# Side-chain replacements in an antibody Fv against RelE

A loop tryptophan, followed by a proline and a pair of nearby acidic residues, marked the binding site on RelE, an addiction module toxin from Enterobacterales.

Target sequence: MPELEWKRKADKQLSQIPEPYRSMIRDRIRELRNWPDVEHLVIEKLTDDKEQRRKLVVGNYRVLWKIVKGQPVVIEILEVLRRTSKTYSKR

Starting Fv: VH: QVQLVQSGAEVKKPGASVKVSCKASGYTFTDYWIHWVRQAPGQGLEWMGRIELQLEFPKYAPRLQDRVTMTRDTSTSTVYMELSSLRSEDTAVYYCARFNNNGRPGLDVWGQGTTVTVSS VL: DVVMTQSPLSLPVTLGQPASISCKSSQSIDNFNDDSGLNWFQQRPGQSPRRLIYKVSSRDSGVPDRFSGSGSGTDFTLKISRVEAEDVGVYYCMQSYQTPFTFGQGTRLEIK

Backbone model:
């Protein structure tokens, strides 16, 4: 079972997010410990990323994370960002 | 172009094993997962299991768990499914399919299928 | 396991008329982002399945706009606005919310 490691930046970013979103995000991040049994999570890969980083989508927030191979396998939580305003698109 | 190409048809006797290959091309092999789905003659679709390809984490359907093994070879971009202790009810077309875990969840690309016939 | 139940199992349709296929899950398959892991597949005679719809209502590339999906929670629908001869085949819903992935029984669409 993968272990979670929080980078200091991600910790700070999450702490600045108001409830109820902070708790919702934290709960979704904890579910990554079930990797690869995470089909119900919305995950996107970064295009052409050499570090194979992924985004976990939680409402208007994105969690940047990656898998680090090892024993145990580690999931590093890199950043927690809110999606900024986007031009509306119906595509 | 994204493509999954499977090995050819097999005829087996009960008690034997079969190993079906699924070669991926047109995308980064370890970015996606491979699932196996079979279809008995005239029947619906049955999920057999999947293999996560970055860490090589298989998961199998409980009904088949004791008899199925899935592996991968990153150097050839190939996934293998081996089903042992074959029975007549294992006669089916076996499909590999790519799971798109990049914003479009589900089985988006399918192999052509491999017919496995188990007869005495 | 999530059980997927399709109706009808046999669907004879007059060419040019609409068709509708129901798929119901034994539990909610919605995720937190209003997306569900609900896929629809078409299997033409003698062919591999082809995905038509992902996330309930999103058409895959190259799928004609006469195919549409809708629903949420446990109730989902595939509609074909005007059936064409090339639409003959078996249609399956599938949940990819959790393993084991499970399929509906299939709906055989035929032109009458």
């Amino acid at each position: 079972m993968p272990e979670l490691e929080w980078k200091r930046k991600a910790d700070k970013q999450l702490s600045q997010i108001p409830e109820p979103y902070r708790s919702m995000i934290r709960d979704r991040i904890r579910e990554l410990r079930n990797w690869p049994d995470v089909e119900h999570l919305v995950i996107e890969k970064l295009t052409d990323d050499k570090e194979q980083r992924r985004k976990l989508v939680v409402g208007n927030y994105r969690v940047l994370w990656k898998i680090v191979k090892g024993q145990p396998v580690v999931i590093e939580i890199l950043e927690v960002l809110r999606r900024t305003s986007k031009t509306y698109s119906k595509r | 172009q994204v493509q999954l190409v499977q090995s050819g048809a097999e005829v087996k006797k009960p008690g034997a094993s079969v190993k079906v290959s699924c070669k991926a091309s047109g995308y980064t092999f370890t970015d996606y997962w491979i699932h196996w789905v079979r279809q008995a003659p005239g029947q619906g679709l049955e999920w057999m299991g999947r293999i996560e390809l970055q860490l090589e984490f298989p998961k199998y359907a409980p009904r088949l768990q004791d008899r199925v093994t899935m592996t991968r070879d990153t150097s050839t971009s190939t996934v293998y499914m081996e089903l042992s202790s074959l029975r007549s009810e294992d006669t089916a077309v076996y499909y590999c399919a790519r799971f798109n875990n990049n914003g479009r969840p589900g089985l988006d690309v399918w192999g052509q299928g491999t017919t496995v016939t188990v007869s005495s | 396991d999530v059980v997927m139940t399709q109706s009808p199992l046999s669907l004879p349709v007059t060419l040019g008329q609409p068709a509708s296929i129901s798929c119901k899950s034994s539990q909610s398959i919605d995720n937190f982002n209003d997306d569900s892991g609900l896929n629809w597949f078409q299997q033409r005679p003698g062919q591999s399945p082809r995905r038509l719809i992902y996330k309930v209502s999103s058409r895959d590339s190259g799928v004609p706009d006469r195919f549409s999906g809708s629903g949420s929670g446990t109730d989902f629908t595939l509609k074909i606005s005007r059936v064409e001869a090339e639409d003959v085949g078996v249609y399956y819903c599938m949940q990819s919310y959790q393993t084991p992935f499970t399929f509906g029984q299939g709906t055989r669409l035929e032109i009458k």

All structures and binding effects described here, however plausible, were computed and not measured. The prefixes H: and L: mark the binder's heavy and light chains, each numbered sequentially, and unprefixed residues belong to RelE.

## 1. Phenylalanine in place of H:Trp33

In CDR-H1 of the starting design, the first baseline, H:Trp33 lay against Trp35, Pro36 and Glu39. Phenylalanine yielded a binder predicted to grip about as firmly, and was not kept. The smaller ring lost Glu39 but still covered Trp35 and Pro36, which apparently sufficed.

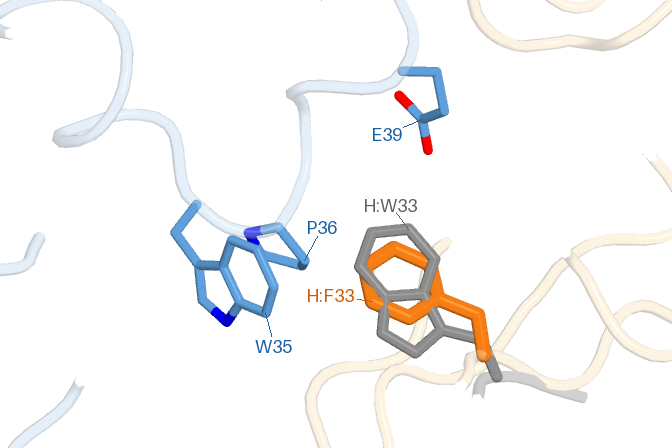
Phenylalanine (orange) in place of H:Trp33 (gray), with target residues Trp35, Pro36 and Glu39 (blue). Each close-up shows one of several predicted models, with close polar atoms joined by dashes; the description keeps to bonds found in a majority of the models.

## 2. Methionine in place of H:Glu52

H:Glu52, in CDR-H2, also rested on Trp35 and Pro36. Predicted affinity went sharply down with methionine, and the baseline stood. No reliable bound structure emerged, but the loss suggested that a greasy chain could not substitute for the carboxylate.

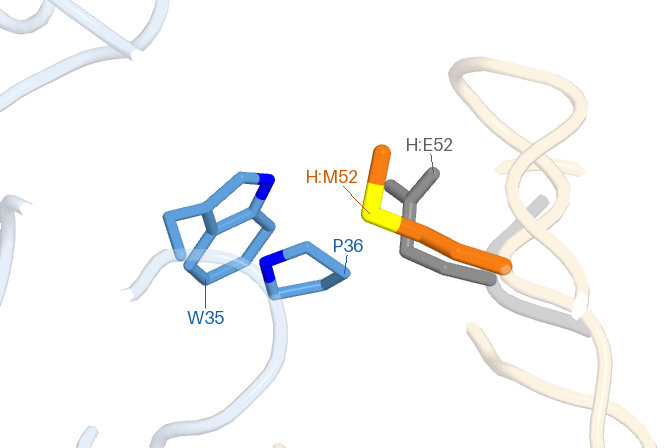
Methionine in place of H:Glu52, beside Trp35 and Pro36.

## 3. Glutamate in place of L:Asn33

L:Asn33, in CDR-L1, touched Val42 and hydrogen-bonded to the backbone of Val57 and Gly59. In the calculation, glutamate appeared to boost binding greatly, and this variant became the baseline.

Glutamate kept the Gly59 bond and lay along Val42, Val57 and Val58. Its neighbors L:Asn31 and L:Phe32 gained contacts with His40, while H:Trp33 and H:Arg50 lost Glu39. The longer side chain probably covered the valines better while remaining polar at its tip.

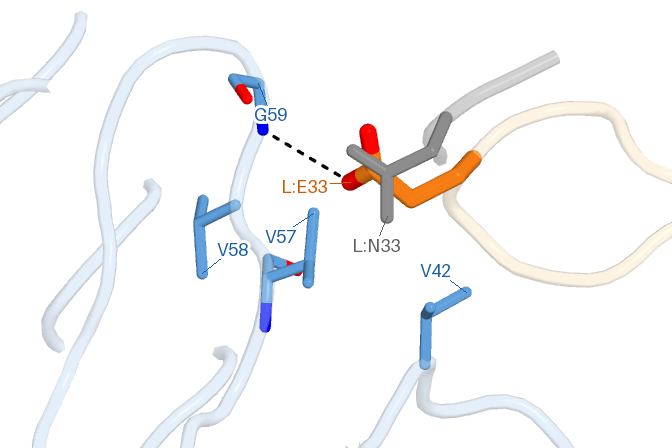
Glutamate in place of L:Asn33, with Val42, Val57, Val58 and Gly59.

## 4. Phenylalanine in place of H:Trp33, on the new baseline

H:Trp33 now touched only Trp35 and Pro36. This time phenylalanine yielded a binder predicted to grip more firmly, and it was carried forward. Both contacts persisted and H:Phe99 settled against Glu39, although H:Gln54 lost a hydrogen bond to Gln52. With tryptophan's Glu39 contact already gone, a smaller ring may have had less to lose. The same replacement thus fared differently in two backgrounds.

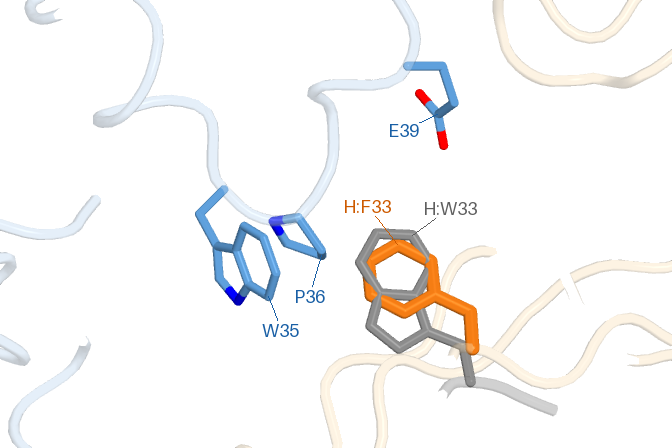
Phenylalanine in place of H:Trp33, near Trp35, Pro36 and Glu39.

## 5. Tryptophan in place of H:Glu52

The glutamate still sat against Trp35 and Pro36. With tryptophan, computed affinity dropped steeply, and the variant was set aside. It could not be placed confidently on RelE. Since flexible and aromatic hydrophobes both fared badly, the position probably needed a polar group.

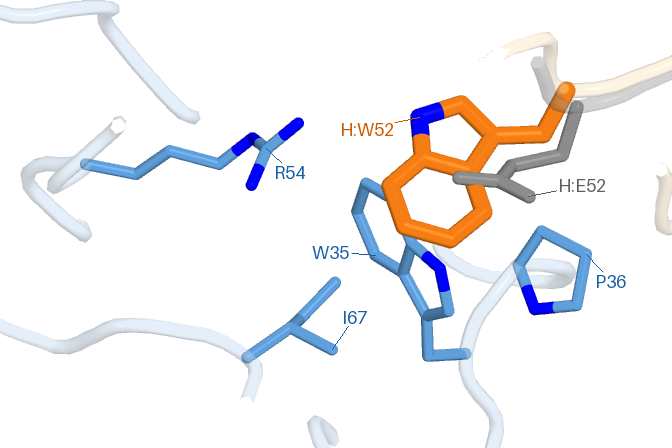
Tryptophan in place of H:Glu52, laid onto the earlier design's pose, with Trp35, Pro36, Arg54 and Ile67.

## 6. Serine in place of H:Arg50

H:Arg50, in CDR-H2, leaned on Pro36 and formed a salt bridge with Asp37. In the model, serine appeared to compromise binding severely, so arginine stayed. The complex was uncertain, but a short, neutral side chain presumably could neither reach nor balance the acidic loop.

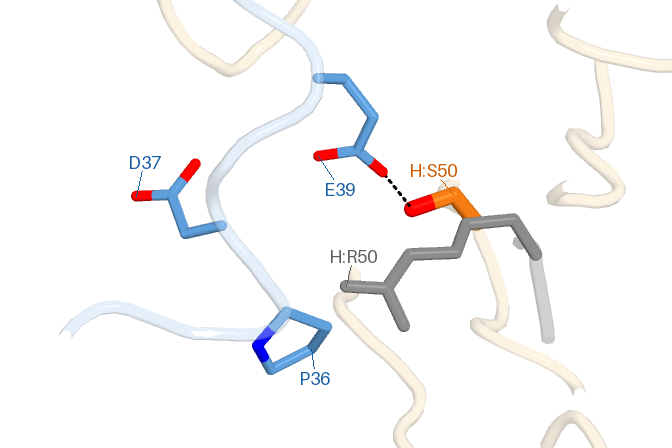
Serine in place of H:Arg50, with Pro36, Asp37 and Glu39.

## 7. Aspartate in place of L:Tyr97

L:Tyr97, in CDR-L3, packed against His40. Aspartate yielded a binder expected to grip far less firmly, and was dropped. No dependable pose was found. A negative charge near the target's acidic loop may have mattered more than the missing ring.

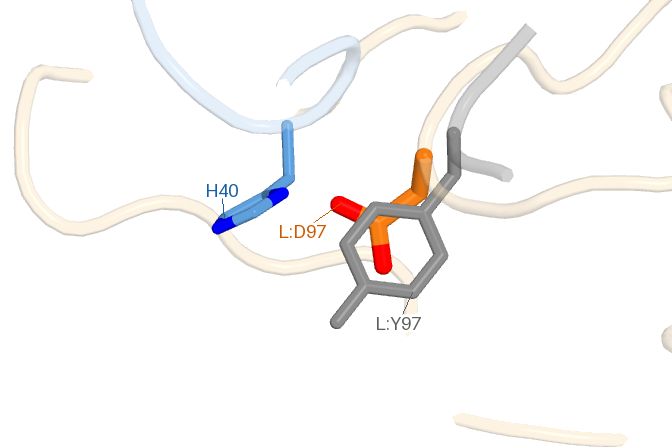
Aspartate in place of L:Tyr97, beside His40.

## 8. Isoleucine in place of L:Asn31

L:Asn31 met His40 from CDR-L1. Predicted affinity fell far below the baseline with isoleucine, and asparagine was retained. Isoleucine still touched His40, while H:Phe99 lost Glu39. These small shifts did not explain so large a loss.

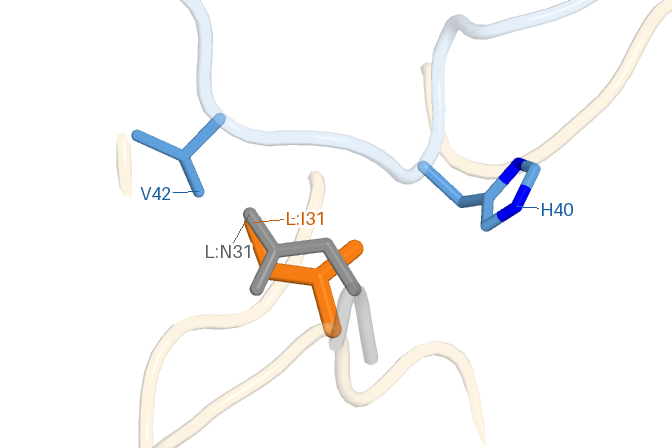
Isoleucine in place of L:Asn31, with His40 and Val42.

## 9. Serine in place of H:Asp31 and threonine in place of L:Tyr97

H:Asp31, in CDR-H1, formed a salt bridge with Lys45, and L:Tyr97 rested on His40. As computed, the pair appeared neutral for binding, leaving the baseline unchanged. Serine still touched Lys45, now joined by H:Tyr32, and threonine still touched His40. Neither the salt bridge nor the ring seemed essential, although opposing effects could have canceled.

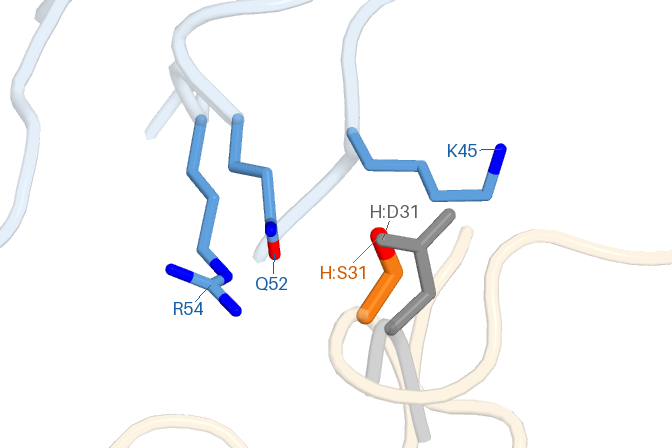
Serine in place of H:Asp31, with Lys45, Gln52 and Arg54.

## 10. Lysine in place of L:Ser96

L:Ser96, in CDR-L3, only grazed Glu39. Lysine gave a binder predicted to hold much less firmly, and was not adopted. Its bound arrangement was unresolved. Despite the nearby opposite charge, there may have been no room for a long side chain.

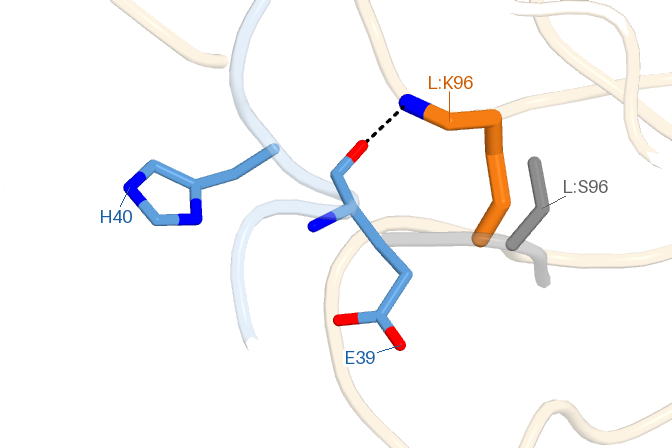
Lysine in place of L:Ser96, near Glu39 and His40.

## 11. Tyrosine in place of H:Lys59

H:Lys59, in CDR-H2, made a second salt bridge to Asp37. Modeled affinity went sharply down with tyrosine, so lysine remained. No trustworthy complex resulted, but as with H:Arg50, removing a positive partner of Asp37 was a likely cause.

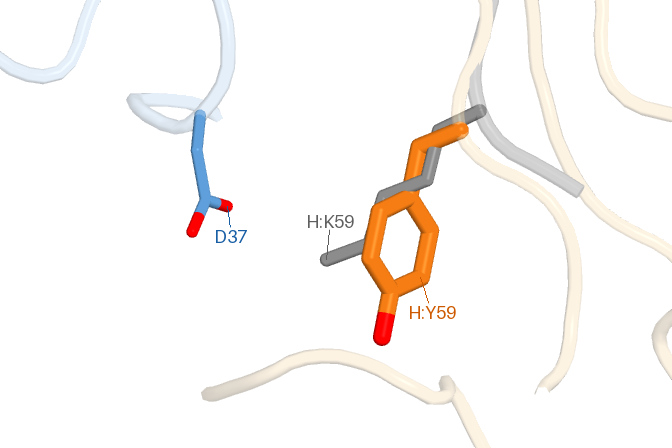
Tyrosine in place of H:Lys59, beside Asp37.

## 12. Threonine in place of H:Asn102 and glycine in place of L:Asn31

H:Asn102, in CDR-H3, touched Lys45 and hydrogen-bonded to its backbone, while L:Asn31 contacted His40. In the calculation, the pair appeared to weaken binding greatly, and both were discarded. Without a credible structure or separate variants, neither replacement could be singled out.

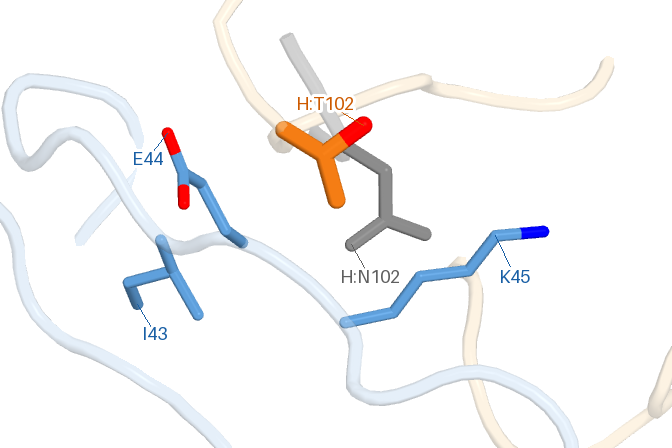
Threonine in place of H:Asn102, with Ile43, Glu44 and Lys45.

## 13. Asparagine in place of L:Phe32

L:Phe32, in CDR-L1, nestled among Arg28, Glu31, His40 and Leu41 and shared a backbone hydrogen bond with His40. Asparagine yielded a much weaker predicted grip and was rejected. It made no lasting target contact, L:Asn31 lost His40, and L:Glu33 lost Val57. The broad ring had probably anchored this stretch of the loop.

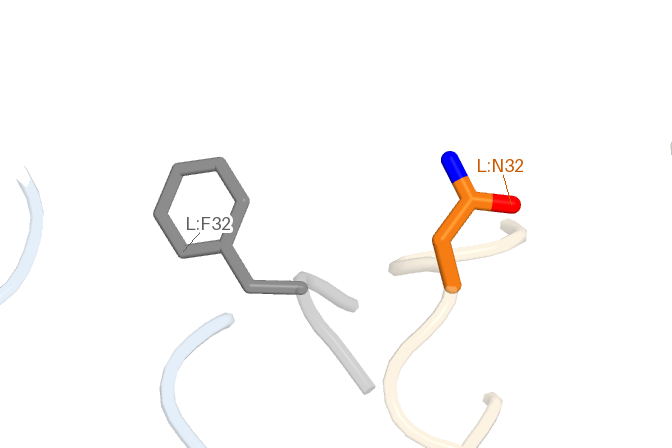
Asparagine in place of L:Phe32, with the old binder laid onto the new pose and no target residue drawn.

## 14. Lysine in place of L:Gln98

L:Gln98, in CDR-L3, lightly brushed Glu39. Predicted affinity declined steeply with lysine, and the baseline held. Lysine found no steady partner, and contacts from H:Leu55 to Lys69 and H:Phe99 to Glu39 vanished, as did the backbone bond between L:Phe32 and His40. The replacement seemed to unsettle the interface without earning a salt bridge.

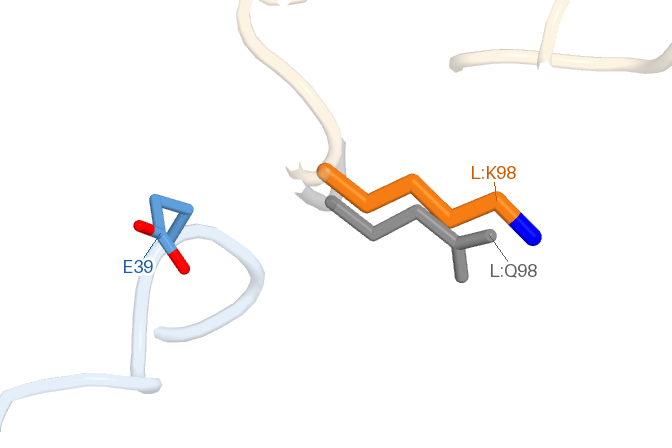
Lysine in place of L:Gln98, near Glu39.

## 15. Isoleucine in place of L:Glu33

L:Glu33 lay across Val42, Val57 and Val58 and bonded to the Gly59 backbone. In the model, isoleucine appeared to compromise binding badly, so glutamate stayed. No pose could be assigned with confidence. Although valines are natural partners for isoleucine, its branched side chain cannot form hydrogen bonds, which probably counted against it.

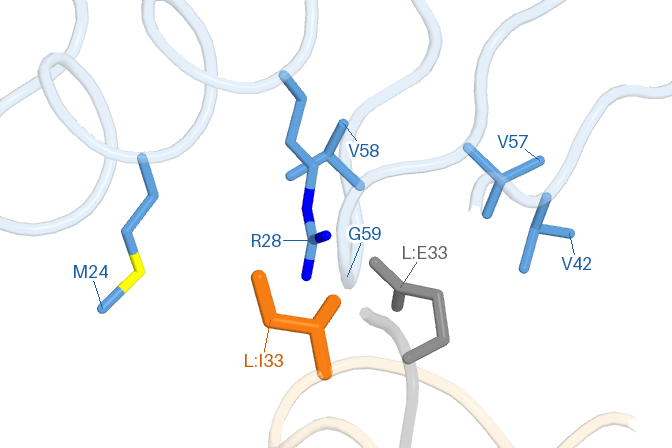
Isoleucine in place of L:Glu33, with Met24, Arg28, Val42, Val57, Val58 and Gly59.

## 16. Glycine in place of H:Asn102 and leucine in place of L:Gly37

H:Asn102 bonded to the Lys45 backbone, whereas L:Gly37, in CDR-L1, had no stable target contact. Together the replacements yielded a binder predicted to grip far more firmly, and it became the baseline.

Glycine made a backbone-to-backbone hydrogen bond with Ile43, in a target strand, and leucine just reached Glu39 and His40. H:Arg50 regained its Glu39 salt bridge, H:Thr30 bonded to Arg54, and H:Tyr32 met Lys45. The H:Asp31 salt bridge and two light-chain contacts with His40 were lost. Glycine may have let CDR-H3 approach the strand, and leucine may have braced the loops, but their contributions were not separated.

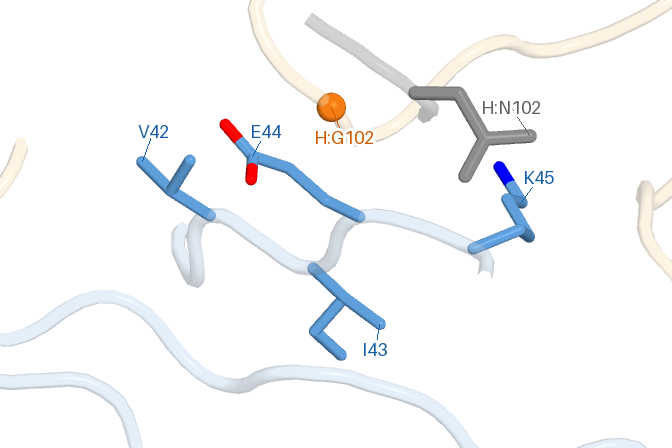
Glycine in place of H:Asn102, with Val42, Ile43, Glu44 and Lys45.

## 17. Tyrosine in place of H:Gln54

H:Gln54, in CDR-H2, hydrogen-bonded to Arg54, touched Ile67 and made a backbone hydrogen bond to Lys69. Predicted affinity stayed roughly flat with tyrosine, and glutamine was kept. The ring lay against Gln52, Ile67 and Lys69, so added packing apparently offset lost hydrogen bonds, including one between H:Glu52 and Trp35.

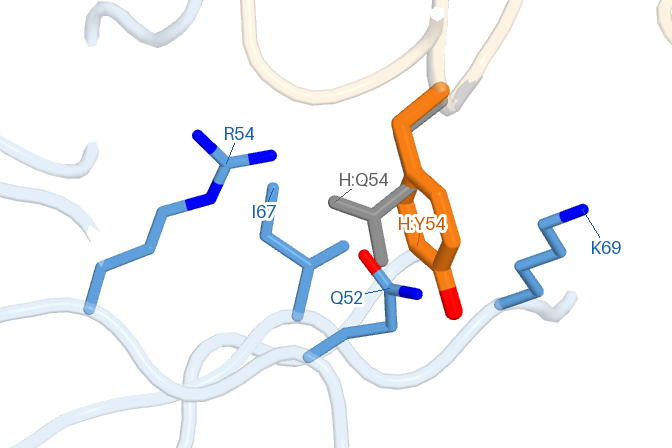
Tyrosine in place of H:Gln54, with Gln52, Arg54, Ile67 and Lys69.

## 18. Glutamate in place of H:Asn101 and glutamine in place of L:Phe32

H:Asn101, in CDR-H3, paired its backbone with Ile43, and L:Phe32 rested on Arg28 and His40. As computed, the pair appeared to compromise binding, and was not kept. Glutamate preserved the backbone bond and added a salt bridge to Lys45. Glutamine bonded to Arg28 but left His40, and L:Glu33 gained a salt bridge to Arg28. The new polar contacts perhaps failed to repay the cost of shedding water and losing the ring, though neither replacement was tested alone.

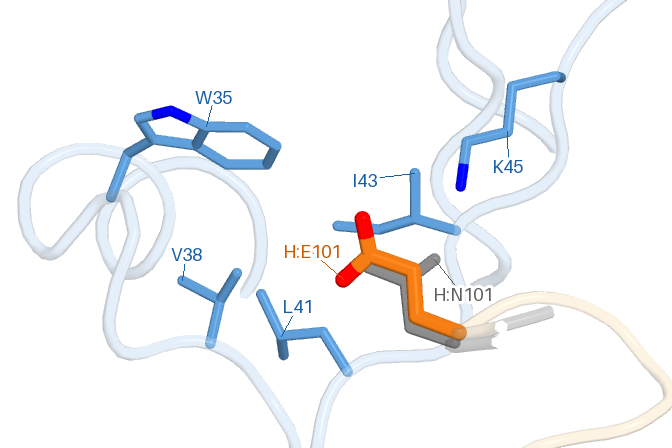
Glutamate in place of H:Asn101, with Trp35, Val38, Leu41, Ile43 and Lys45.

## What the predictions favored

Variant 16 was the best overall, with predicted binding far stronger than at the start. It carried H:Phe33, H:Gly102, L:Glu33 and L:Leu37.

Final Fv: VH: QVQLVQSGAEVKKPGASVKVSCKASGYTFTDYFIHWVRQAPGQGLEWMGRIELQLEFPKYAPRLQDRVTMTRDTSTSTVYMELSSLRSEDTAVYYCARFNNGGRPGLDVWGQGTTVTVSS VL: DVVMTQSPLSLPVTLGQPASISCKSSQSIDNFEDDSLLNWFQQRPGQSPRRLIYKVSSRDSGVPDRFSGSGSGTDFTLKISRVEAEDVGVYYCMQSYQTPFTFGQGTRLEIK

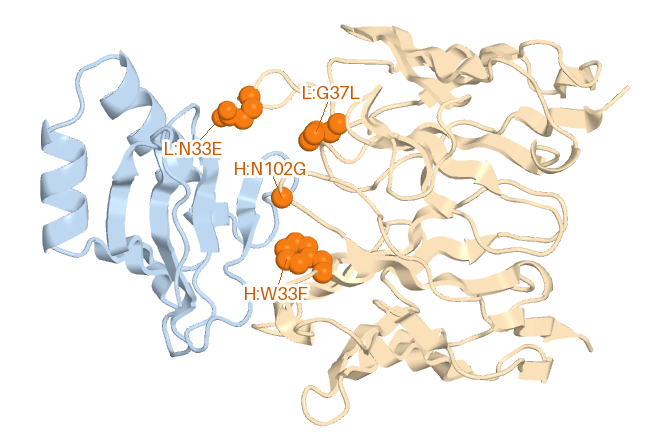
The final complex, with RelE pale blue, the binder pale orange and side chains that differ from the start as orange spheres.

Around Trp35 and Pro36, the predictions favored a compact aromatic ring at H:33 and glutamate at H:52, with positive side chains at H:50 and H:59 facing Asp37. In the light chain, they favored phenylalanine at L:32 against Arg28 and His40, and glutamate at L:33 to reach past the valines to Gly59. Along the Ile43 strand, backbone bonds from H:101 and H:102 carried the contact, with glycine at H:102 favored together with leucine at L:37.

H:54 tolerated tyrosine, and H:31 and L:97 jointly tolerated small hydroxyl side chains. The predictions disfavored hydrophobic replacements at H:52, L:31 and L:33, aspartate at L:97, and lysine at L:96 or L:98, despite the nearness of Glu39.